Nanobody edits against a DUF3240 domain-containing protein

The target was a DUF3240 domain-containing protein from Gammaproteobacteria, possibly a single domain of it.

Target sequence: MRTLLMINIPPTLEEDMVDYLLALDDVDGFTTFAVNGHGEGSYANVAEQVSGHRRRIHFEVLVEPGTVGTVIAGLANQVGKGIHYWYLPVSGFGQT

Starting nanobody, numbered sequentially along the chain: EVQLVESGGGLVQAGGSLRLSCVASGIQMNPKSNAWYRQPPGNERDWVATIYGSNTVYADSVKGRFTVSRDNAKNTLYLQMNSLEPEDTATYYCWDHKYKIWGQGTLVTVSS

Predicted structure:
């Protein structure tokens, strides 16, 4: 059984997030993609103020269920506060 | 030889409180990360709370009602559960991240 942990951060935290995740023995790897955030958040810079949407980096981390809490618990001190995350159970995963 | 043993579960009415304990034997609990998870009847095991170093974090559904703590001298992890709701009914499991082990679980039943 695996859990998909999704974490959404401003780009300024990207290096710290990558370093944090790579330092965890229980995270085999993760995928990132750049996205635009929409909604009620504060804008981080002039470009976001002009465009009306927030630049974000989205992380997908496939972990064992027991690892979810450990990853989340370290975020505030190792990466930053106010980080949004959510998680879903994965019905299957594999590799050829 | 290496195991986690939960205790303190039982039947409680909604609004009540319980305190769960998890005693480690054969190991020293990981000072970085220990956690509580729960498995509601017919559902997957869900994260409840983690103590990571001196930090505590909680799932949204229990925030403000549950408190995780750890007594390293007694090699024991605790979960104080207040304002219990029927939706809190589950088997509660202790987790040690360093050794990747689960306890046997303790059943909590919250009646309305």
């Amino acid at each position: 059984m695996r859990t998909l942990l999704m974490i959404n951060i401003p780009p300024t935290l990207e290096e710290d997030m990558v370093d944090y995740l790579l330092a965890l023995d229980d995270v085999d790897g993760f995928t990132t993609f750049a996205v635009n955030g929409h909604g009620e958040g504060s804008y981080a810079n002039v470009a976001e103020q002009v465009s009306g949407h927030r630049r974000r980096i989205h992380f997908e981390v496939l972990v064992e269920p027991g690892t979810v809490g450990t990853v989340i618990a370290g975020l505030a001190n190792q990466v930053g506060k106010g980080i949004h995350y959510w998680y879903l159970p994965v019905s299957g995963f594999g590799q050829t | 030889e290496v195991q986690l043993v939960e205790s303190g579960g039982g039947l409680v009415q909604a609004g009540g409180s319980l305190r769960l304990s998890c005693v480690a034997s054969g190991i020293q609990m990981n000072p970085k990360s220990n956690a509580w998870y729960r498995q509601p009847p017919g559902n997957e095991r869900d994260w409840v709370a983690t103590i990571y170093g001196s930090n505590t974090v909680y799932a949204d559904s229990v925030k403000g009602r549950f408190t995780v703590s750890r007594d390293n001298a007694k090699n024991t992890l605790y979960l104080q559960m207040n304002s219990l709701e029927p939706e809190d009914t589950a088997t509660y499991y202790c987790w040690d991240h360093k050794y990747k082990i689960w306890g046997q679980g303790t059943l909590v039943t919250v009646s309305s």

All structures and outcomes were computed, and none was confirmed by experiment.

The first candidate combined T50S and Y52H in the binder's CDR2. Thr50 had rested against target Gly69, and Tyr52 against target Thr70, Ala73 and Gly74. With both edits applied, predicted binding was reduced. The variant could not be placed reliably, so the cause was unclear, and the starting sequence remained the working design.

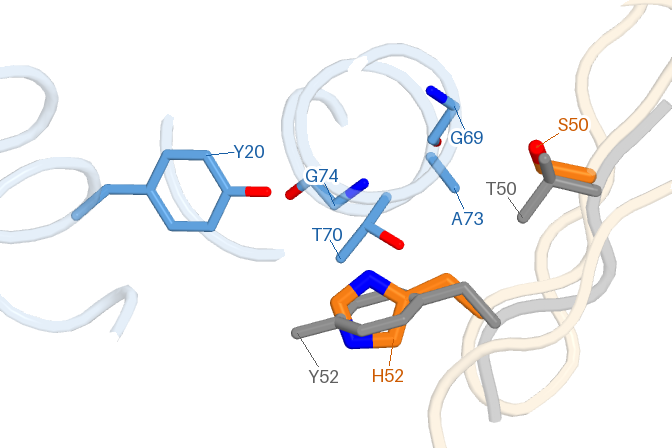
T50S and Y52H near target Gly69, Thr70, Ala73 and Gly74, with old side chains in gray, new ones in orange and target residues in blue. Each close-up shows one of several predicted models, with close polar atoms joined by dashes; the discussion ignores those that don't recur across predictions.

The next candidate carried Y58M in CDR2 and K100R in CDR3. Tyr58 had only grazed target Tyr85, while Lys100 formed a salt bridge with target Asp26. The variant was predicted to be about as able to bind and was not adopted. Met58 made no stable contact. Arg100 kept the bridge and added another to target Glu64, suggesting that either basic residue suited this acidic patch.

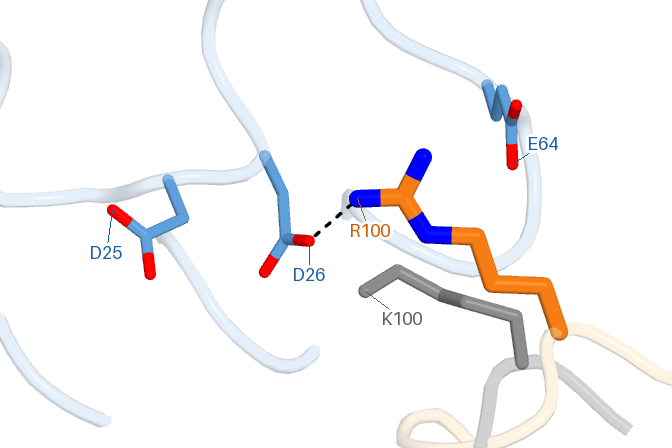
K100R near target Asp25, Asp26 and Glu64.

T50R and Y52Q replaced the binder residues lying against target Gly69 and against Thr70, Ala73 and Gly74, respectively. According to the structural model, the pair decreased binding, and it was dropped. No dependable arrangement emerged. A long, charged arginine may have fitted poorly against glycine, but the loss of the tyrosine ring could also have mattered.

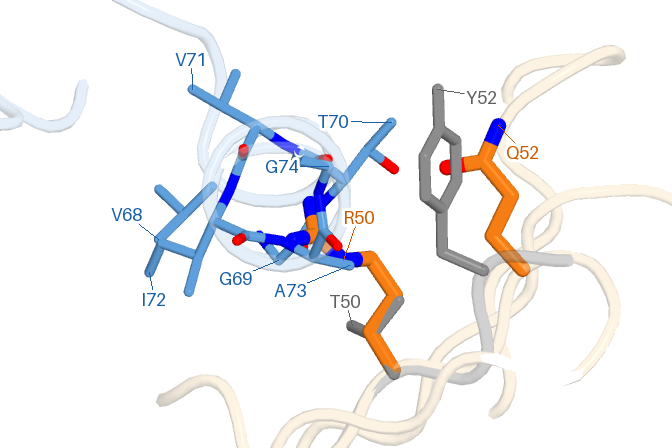
T50R and Y52Q laid onto the earlier design's pose, near target Gly69, Thr70, Ala73 and Gly74.

Another candidate, Y58F with K100D, altered the binder's marginal contact with target Tyr85 and its salt bridge to target Asp26. It was predicted to worsen binding and was discarded. Its position on the target was uncertain, although an aspartate would plausibly be repelled where lysine had been attracted.

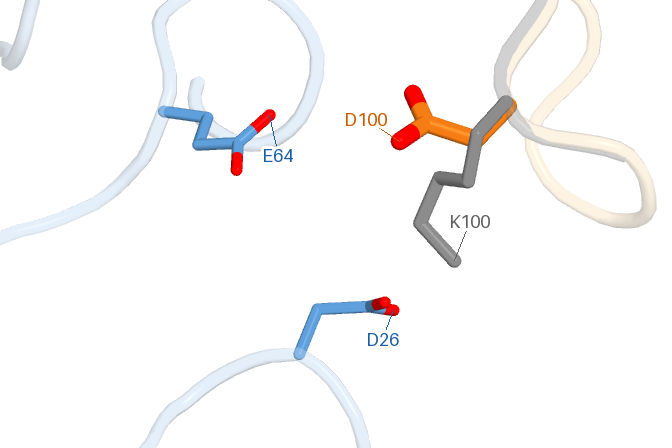
K100D laid onto the earlier design's pose, near target Asp26 and Glu64.

N55D and Y58R changed CDR2, where Asn55 had brushed target Ala73 and Asn77, and Tyr58 target Tyr85. With these edits applied, predicted binding was enhanced, and both entered the working design. Asp55 formed a hydrogen bond to Asn77, while Arg58 had no persistent partner. A carboxylate is a good acceptor for an amide, though this candidate could not separate the edits.

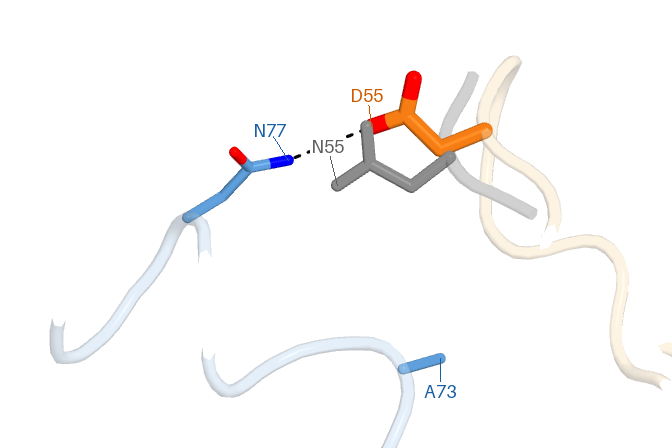
N55D near target Ala73 and Asn77.

S33A in CDR1 was paired with H97E in CDR3. Ser33 had hydrogen-bonded to target Thr70, and His97 had bonded to target Asp26 and Thr70 while lying against Thr67. The variant was predicted to be better able to bind, and both edits were kept. Ala33 nestled against Thr70, and Glu97 hydrogen-bonded to Thr67 and Thr70. Binder Lys32 gained a salt bridge to Asp26, while binder Tyr52 lost contact with Ala73 and Gly74. The new polar contacts may have outweighed the like charges of Glu97 and Asp26.

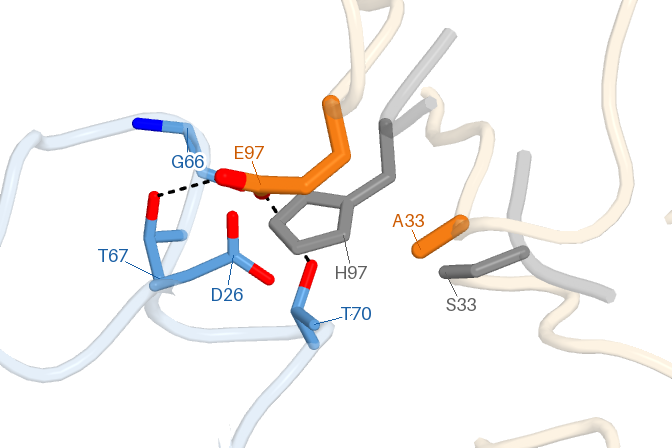
S33A and H97E near target Asp26, Thr67 and Thr70.

K32T and D55I replaced the binder's partners for target Asp26 and Asn77, respectively. According to the structural model, the pair greatly decreased binding, and it was rejected. Thr32 made no stable contact, and Ile55 lay against target Ala73 without a hydrogen bond. Nonpolar contact apparently did not compensate for the lost polar interactions.

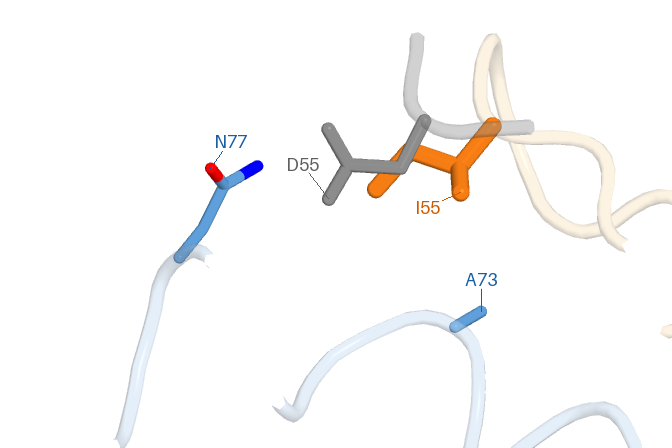
D55I near target Ala73 and Asn77.

E97D alone shortened the binder side chain that bonded to target Thr67 and Thr70. It was predicted to worsen binding, so Glu97 stayed. Asp97 retained the bond to Thr70 but lost Thr67 and remained close to target Asp26. The extra methylene of glutamate probably supplied the reach to engage both threonines.

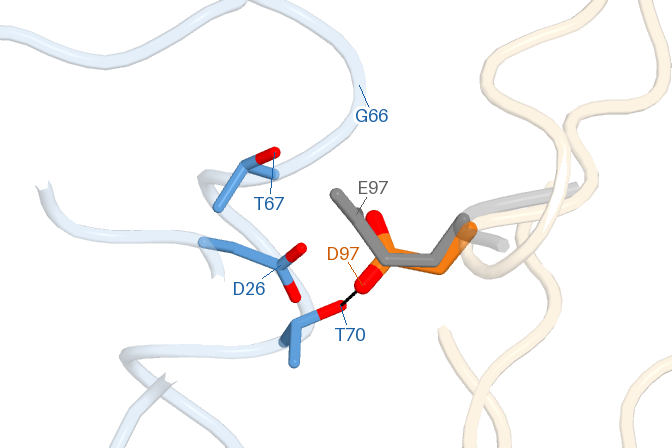
E97D near target Asp26, Thr67 and Thr70.

A33T and E97T changed binder residues that both contacted target Thr70, with Glu97 also bonding to Thr67. With these edits applied, predicted binding was sharply reduced, and neither was kept. Both new threonines made only glancing contact, and the bridge from binder Lys32 to target Asp26 disappeared. Thr97 was probably too short to replace glutamate, and branching at position 33 may have contributed.

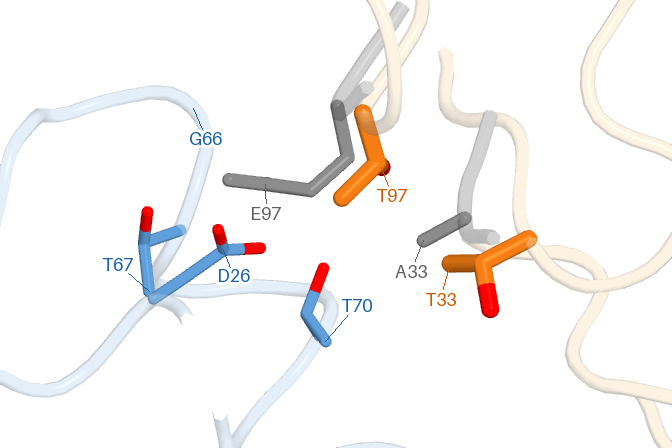
A33T and E97T near target Asp26, Thr67 and Thr70.

T56I altered a CDR2 residue with no stable target contact. The variant was predicted to be better able to bind and became the working design. Ile56 made no stable contact either, but its neighbor Asp55 now rested against target Ala73. The contacts did not fully explain the gain, which may have reflected a change in loop shape.

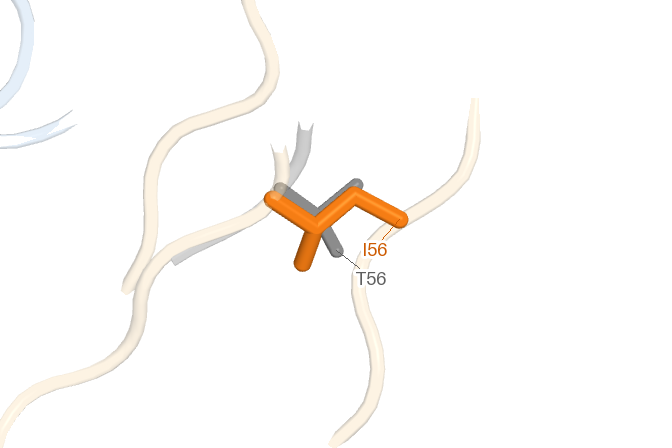
T56I, with no target residue close enough to be drawn.

D55N restored the original amide where binder Asp55 touched target Ala73 and bonded to Asn77. According to the structural model, this decreased binding, and Asp55 was retained. Asn55 bonded to the backbone of Ala73 instead, and binder Val57 lost contact with target Ile72. Because the two side chains are similar in size, the result pointed to the carboxylate and its bond to Asn77.

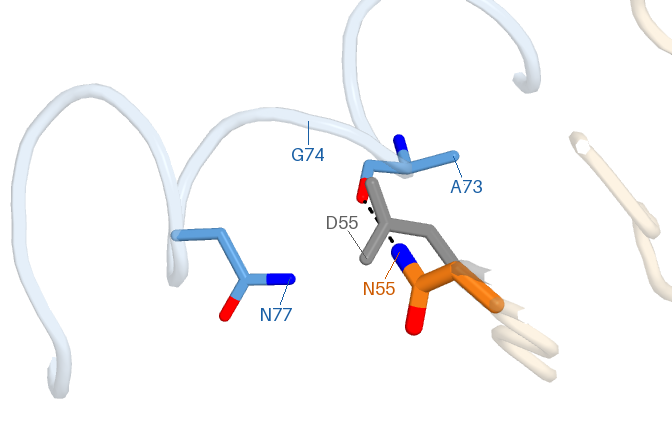
D55N near target Ala73, Gly74 and Asn77.

Y52F removed the hydroxyl from the binder ring lying against target Thr70. It was predicted to leave binding about the same and was not adopted. Phe52 lost that contact and only skimmed target Ala73, suggesting that neither the hydroxyl nor the exact placement of the ring was essential.

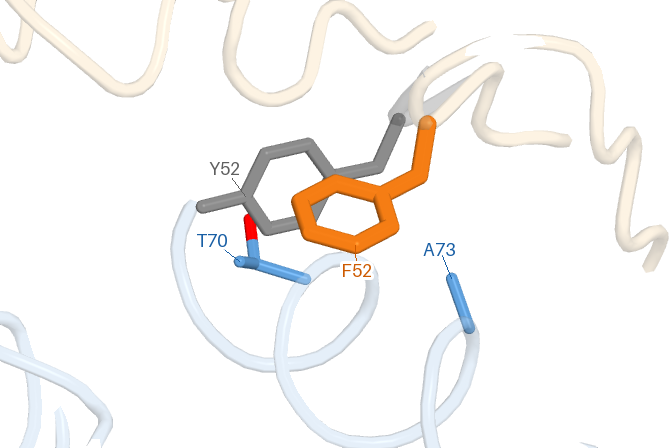
Y52F near target Thr70 and Ala73.

T50I was combined with D55Y, changing the binder residues facing target Gly69 and target Ala73 and Asn77, respectively. With both applied, predicted binding was greatly reduced, and the pair was discarded. Ile50 still touched Gly69, while Tyr55 lay against target Gly74 and Asn77 and bonded to Gln78. However, binder Lys32, Ala33 and Tyr37 lost their contacts with target Asp26, Thr70 and Pro65, respectively, suggesting that the added bulk had shifted the binder.

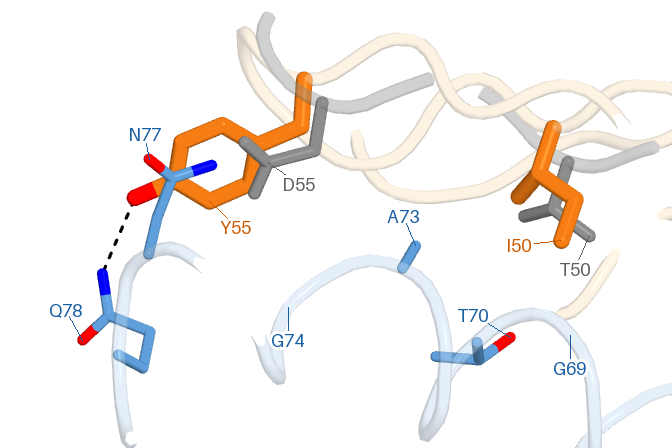
T50I and D55Y near target Gly69, Ala73, Gly74, Asn77 and Gln78.

T50I was then tried alone, again replacing the threonine against target Gly69. This variant was predicted to be far less able to bind and was also set aside. Ile50 touched Gly69 and Ala73, but binder Lys32, Ala33 and Tyr37 lost the same contacts as before. T50I was therefore enough to cause the disruption, perhaps because isoleucine could not sit as close to the target helix as threonine.

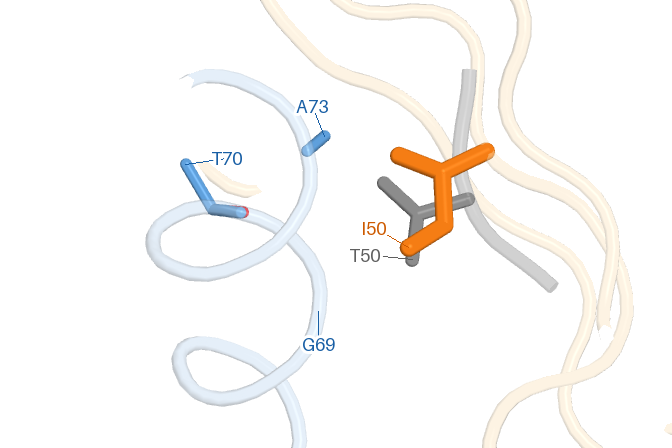
T50I near target Gly69, Thr70 and Ala73.

K32S replaced the CDR1 lysine that formed a salt bridge with target Asp26. According to the structural model, binding was essentially unaffected, and the working design was unchanged. Ser32 made no stable contact, so this bridge seemed dispensable, perhaps because binder Lys100 also paired with Asp26. This made D55I the likelier cause of the earlier decline with K32T and D55I.

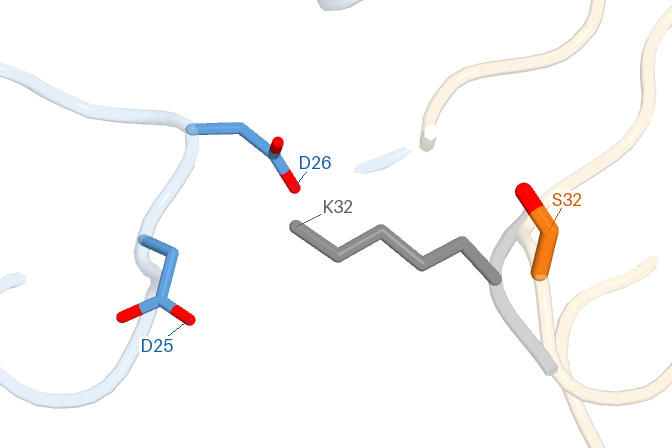
K32S near target Asp25 and Asp26.

V57I and E97L changed the CDR2 valine against target Ile72 and Ala73 and the CDR3 glutamate bonded to target Thr67 and Thr70. The pair was predicted to worsen binding substantially and was dropped. No reliable complex was obtained. Leucine's side chain cannot form the glutamate's hydrogen bonds, although an effect of Ile57 could not be excluded.

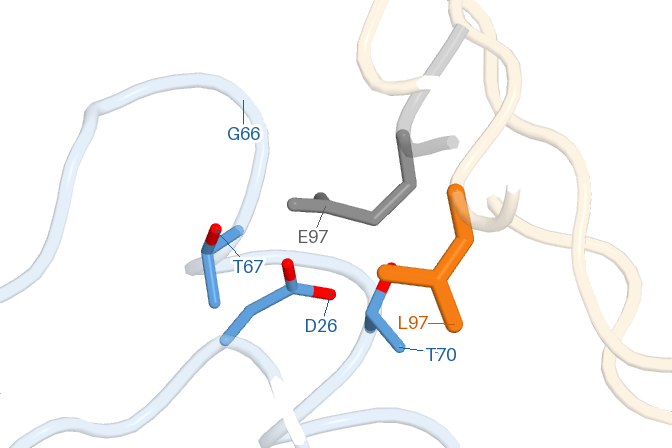
E97L near target Asp26, Thr67 and Thr70.

D55S was paired with R58K. Binder Asp55 had touched target Ala73 and bonded to Asn77, whereas Arg58 only grazed target Tyr85. With these edits applied, predicted binding was sharply reduced, and neither was retained. Lys58 remained peripheral, Ser55 scarcely reached Ala73 or Asn77, and binder Val57 lost target Ile72. Loss of the carboxylate was again the likelier explanation.

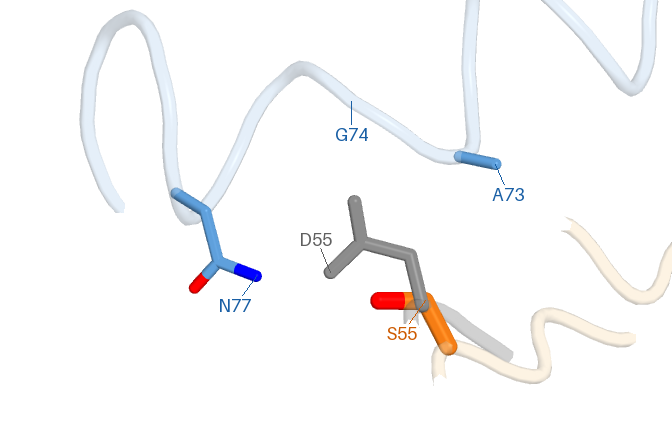
D55S near target Ala73, Gly74 and Asn77.

E97S and K100Y replaced the CDR3 residues that bonded to target Thr67 and Thr70 and formed a salt bridge with target Asp26, respectively. The variant was predicted to be much less able to bind and was rejected. Ser97 made only slight contact with Thr70. Tyr100 hydrogen-bonded to Asp26, but neither it nor binder Lys32 provided a salt bridge. Lost reach and lost charge pairing may both have contributed.

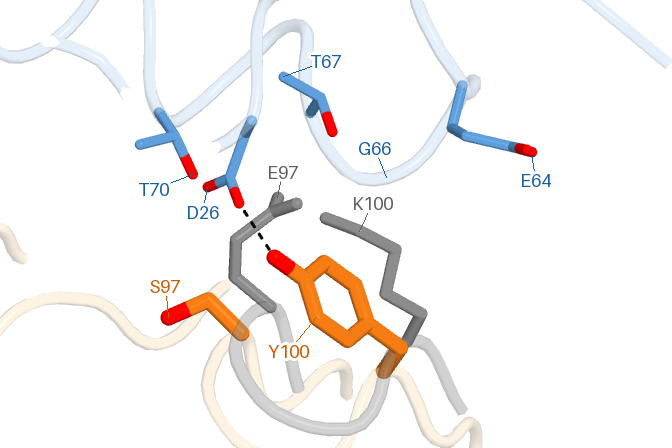
E97S and K100Y near target Asp26, Glu64, Thr67 and Thr70.

The best design overall carried S33A, N55D, T56I, Y58R and H97E. It was predicted to bind far better than the starting nanobody, with moderate confidence in the modelled interface.

Final sequence: EVQLVESGGGLVQAGGSLRLSCVASGIQMNPKANAWYRQPPGNERDWVATIYGSDIVRADSVKGRFTVSRDNAKNTLYLQMNSLEPEDTATYYCWDEKYKIWGQGTLVTVSS

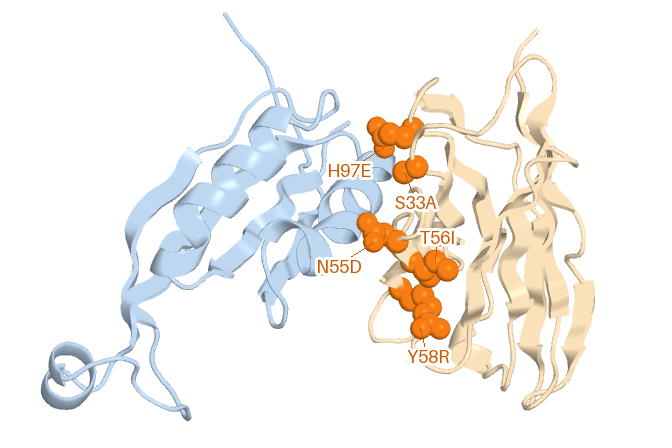
The whole final complex, with the target in pale blue, the binder in pale orange and side chains differing from the start as orange spheres.

Overall, the predictions favored a binder that fitted closely along the target's helical stretch from Pro65 to Asn77. The binder's Tyr37, Trp47, Trp95 and Trp102, none of which was varied, covered the surface around target Pro65, Gly66, Gly69 and Ile72, with Tyr37 and Trp95 bonding to its backbone. Compact residues sat against the helix: Ala33 at target Thr70, Thr50 at Gly69, and Val57 at Ile72 and Ala73. The clearest polar preferences were binder Glu97, long enough to bond to target Thr67 and Thr70, and binder Asp55, bonding to target Asn77.

The predictions also favored lysine or arginine at binder position 100, facing target Asp26, and isoleucine at position 56 despite its lack of direct contact. Position 52 accepted either tyrosine or phenylalanine, and positions 32 and 58 appeared more permissive. The changes to avoid were added bulk at position 50, replacement of Asp55, and shorter or nonpolar side chains at 97. Loss of the ring at 52 or of the positive charge at 100 was also disfavored, though only in candidates that carried a second edit.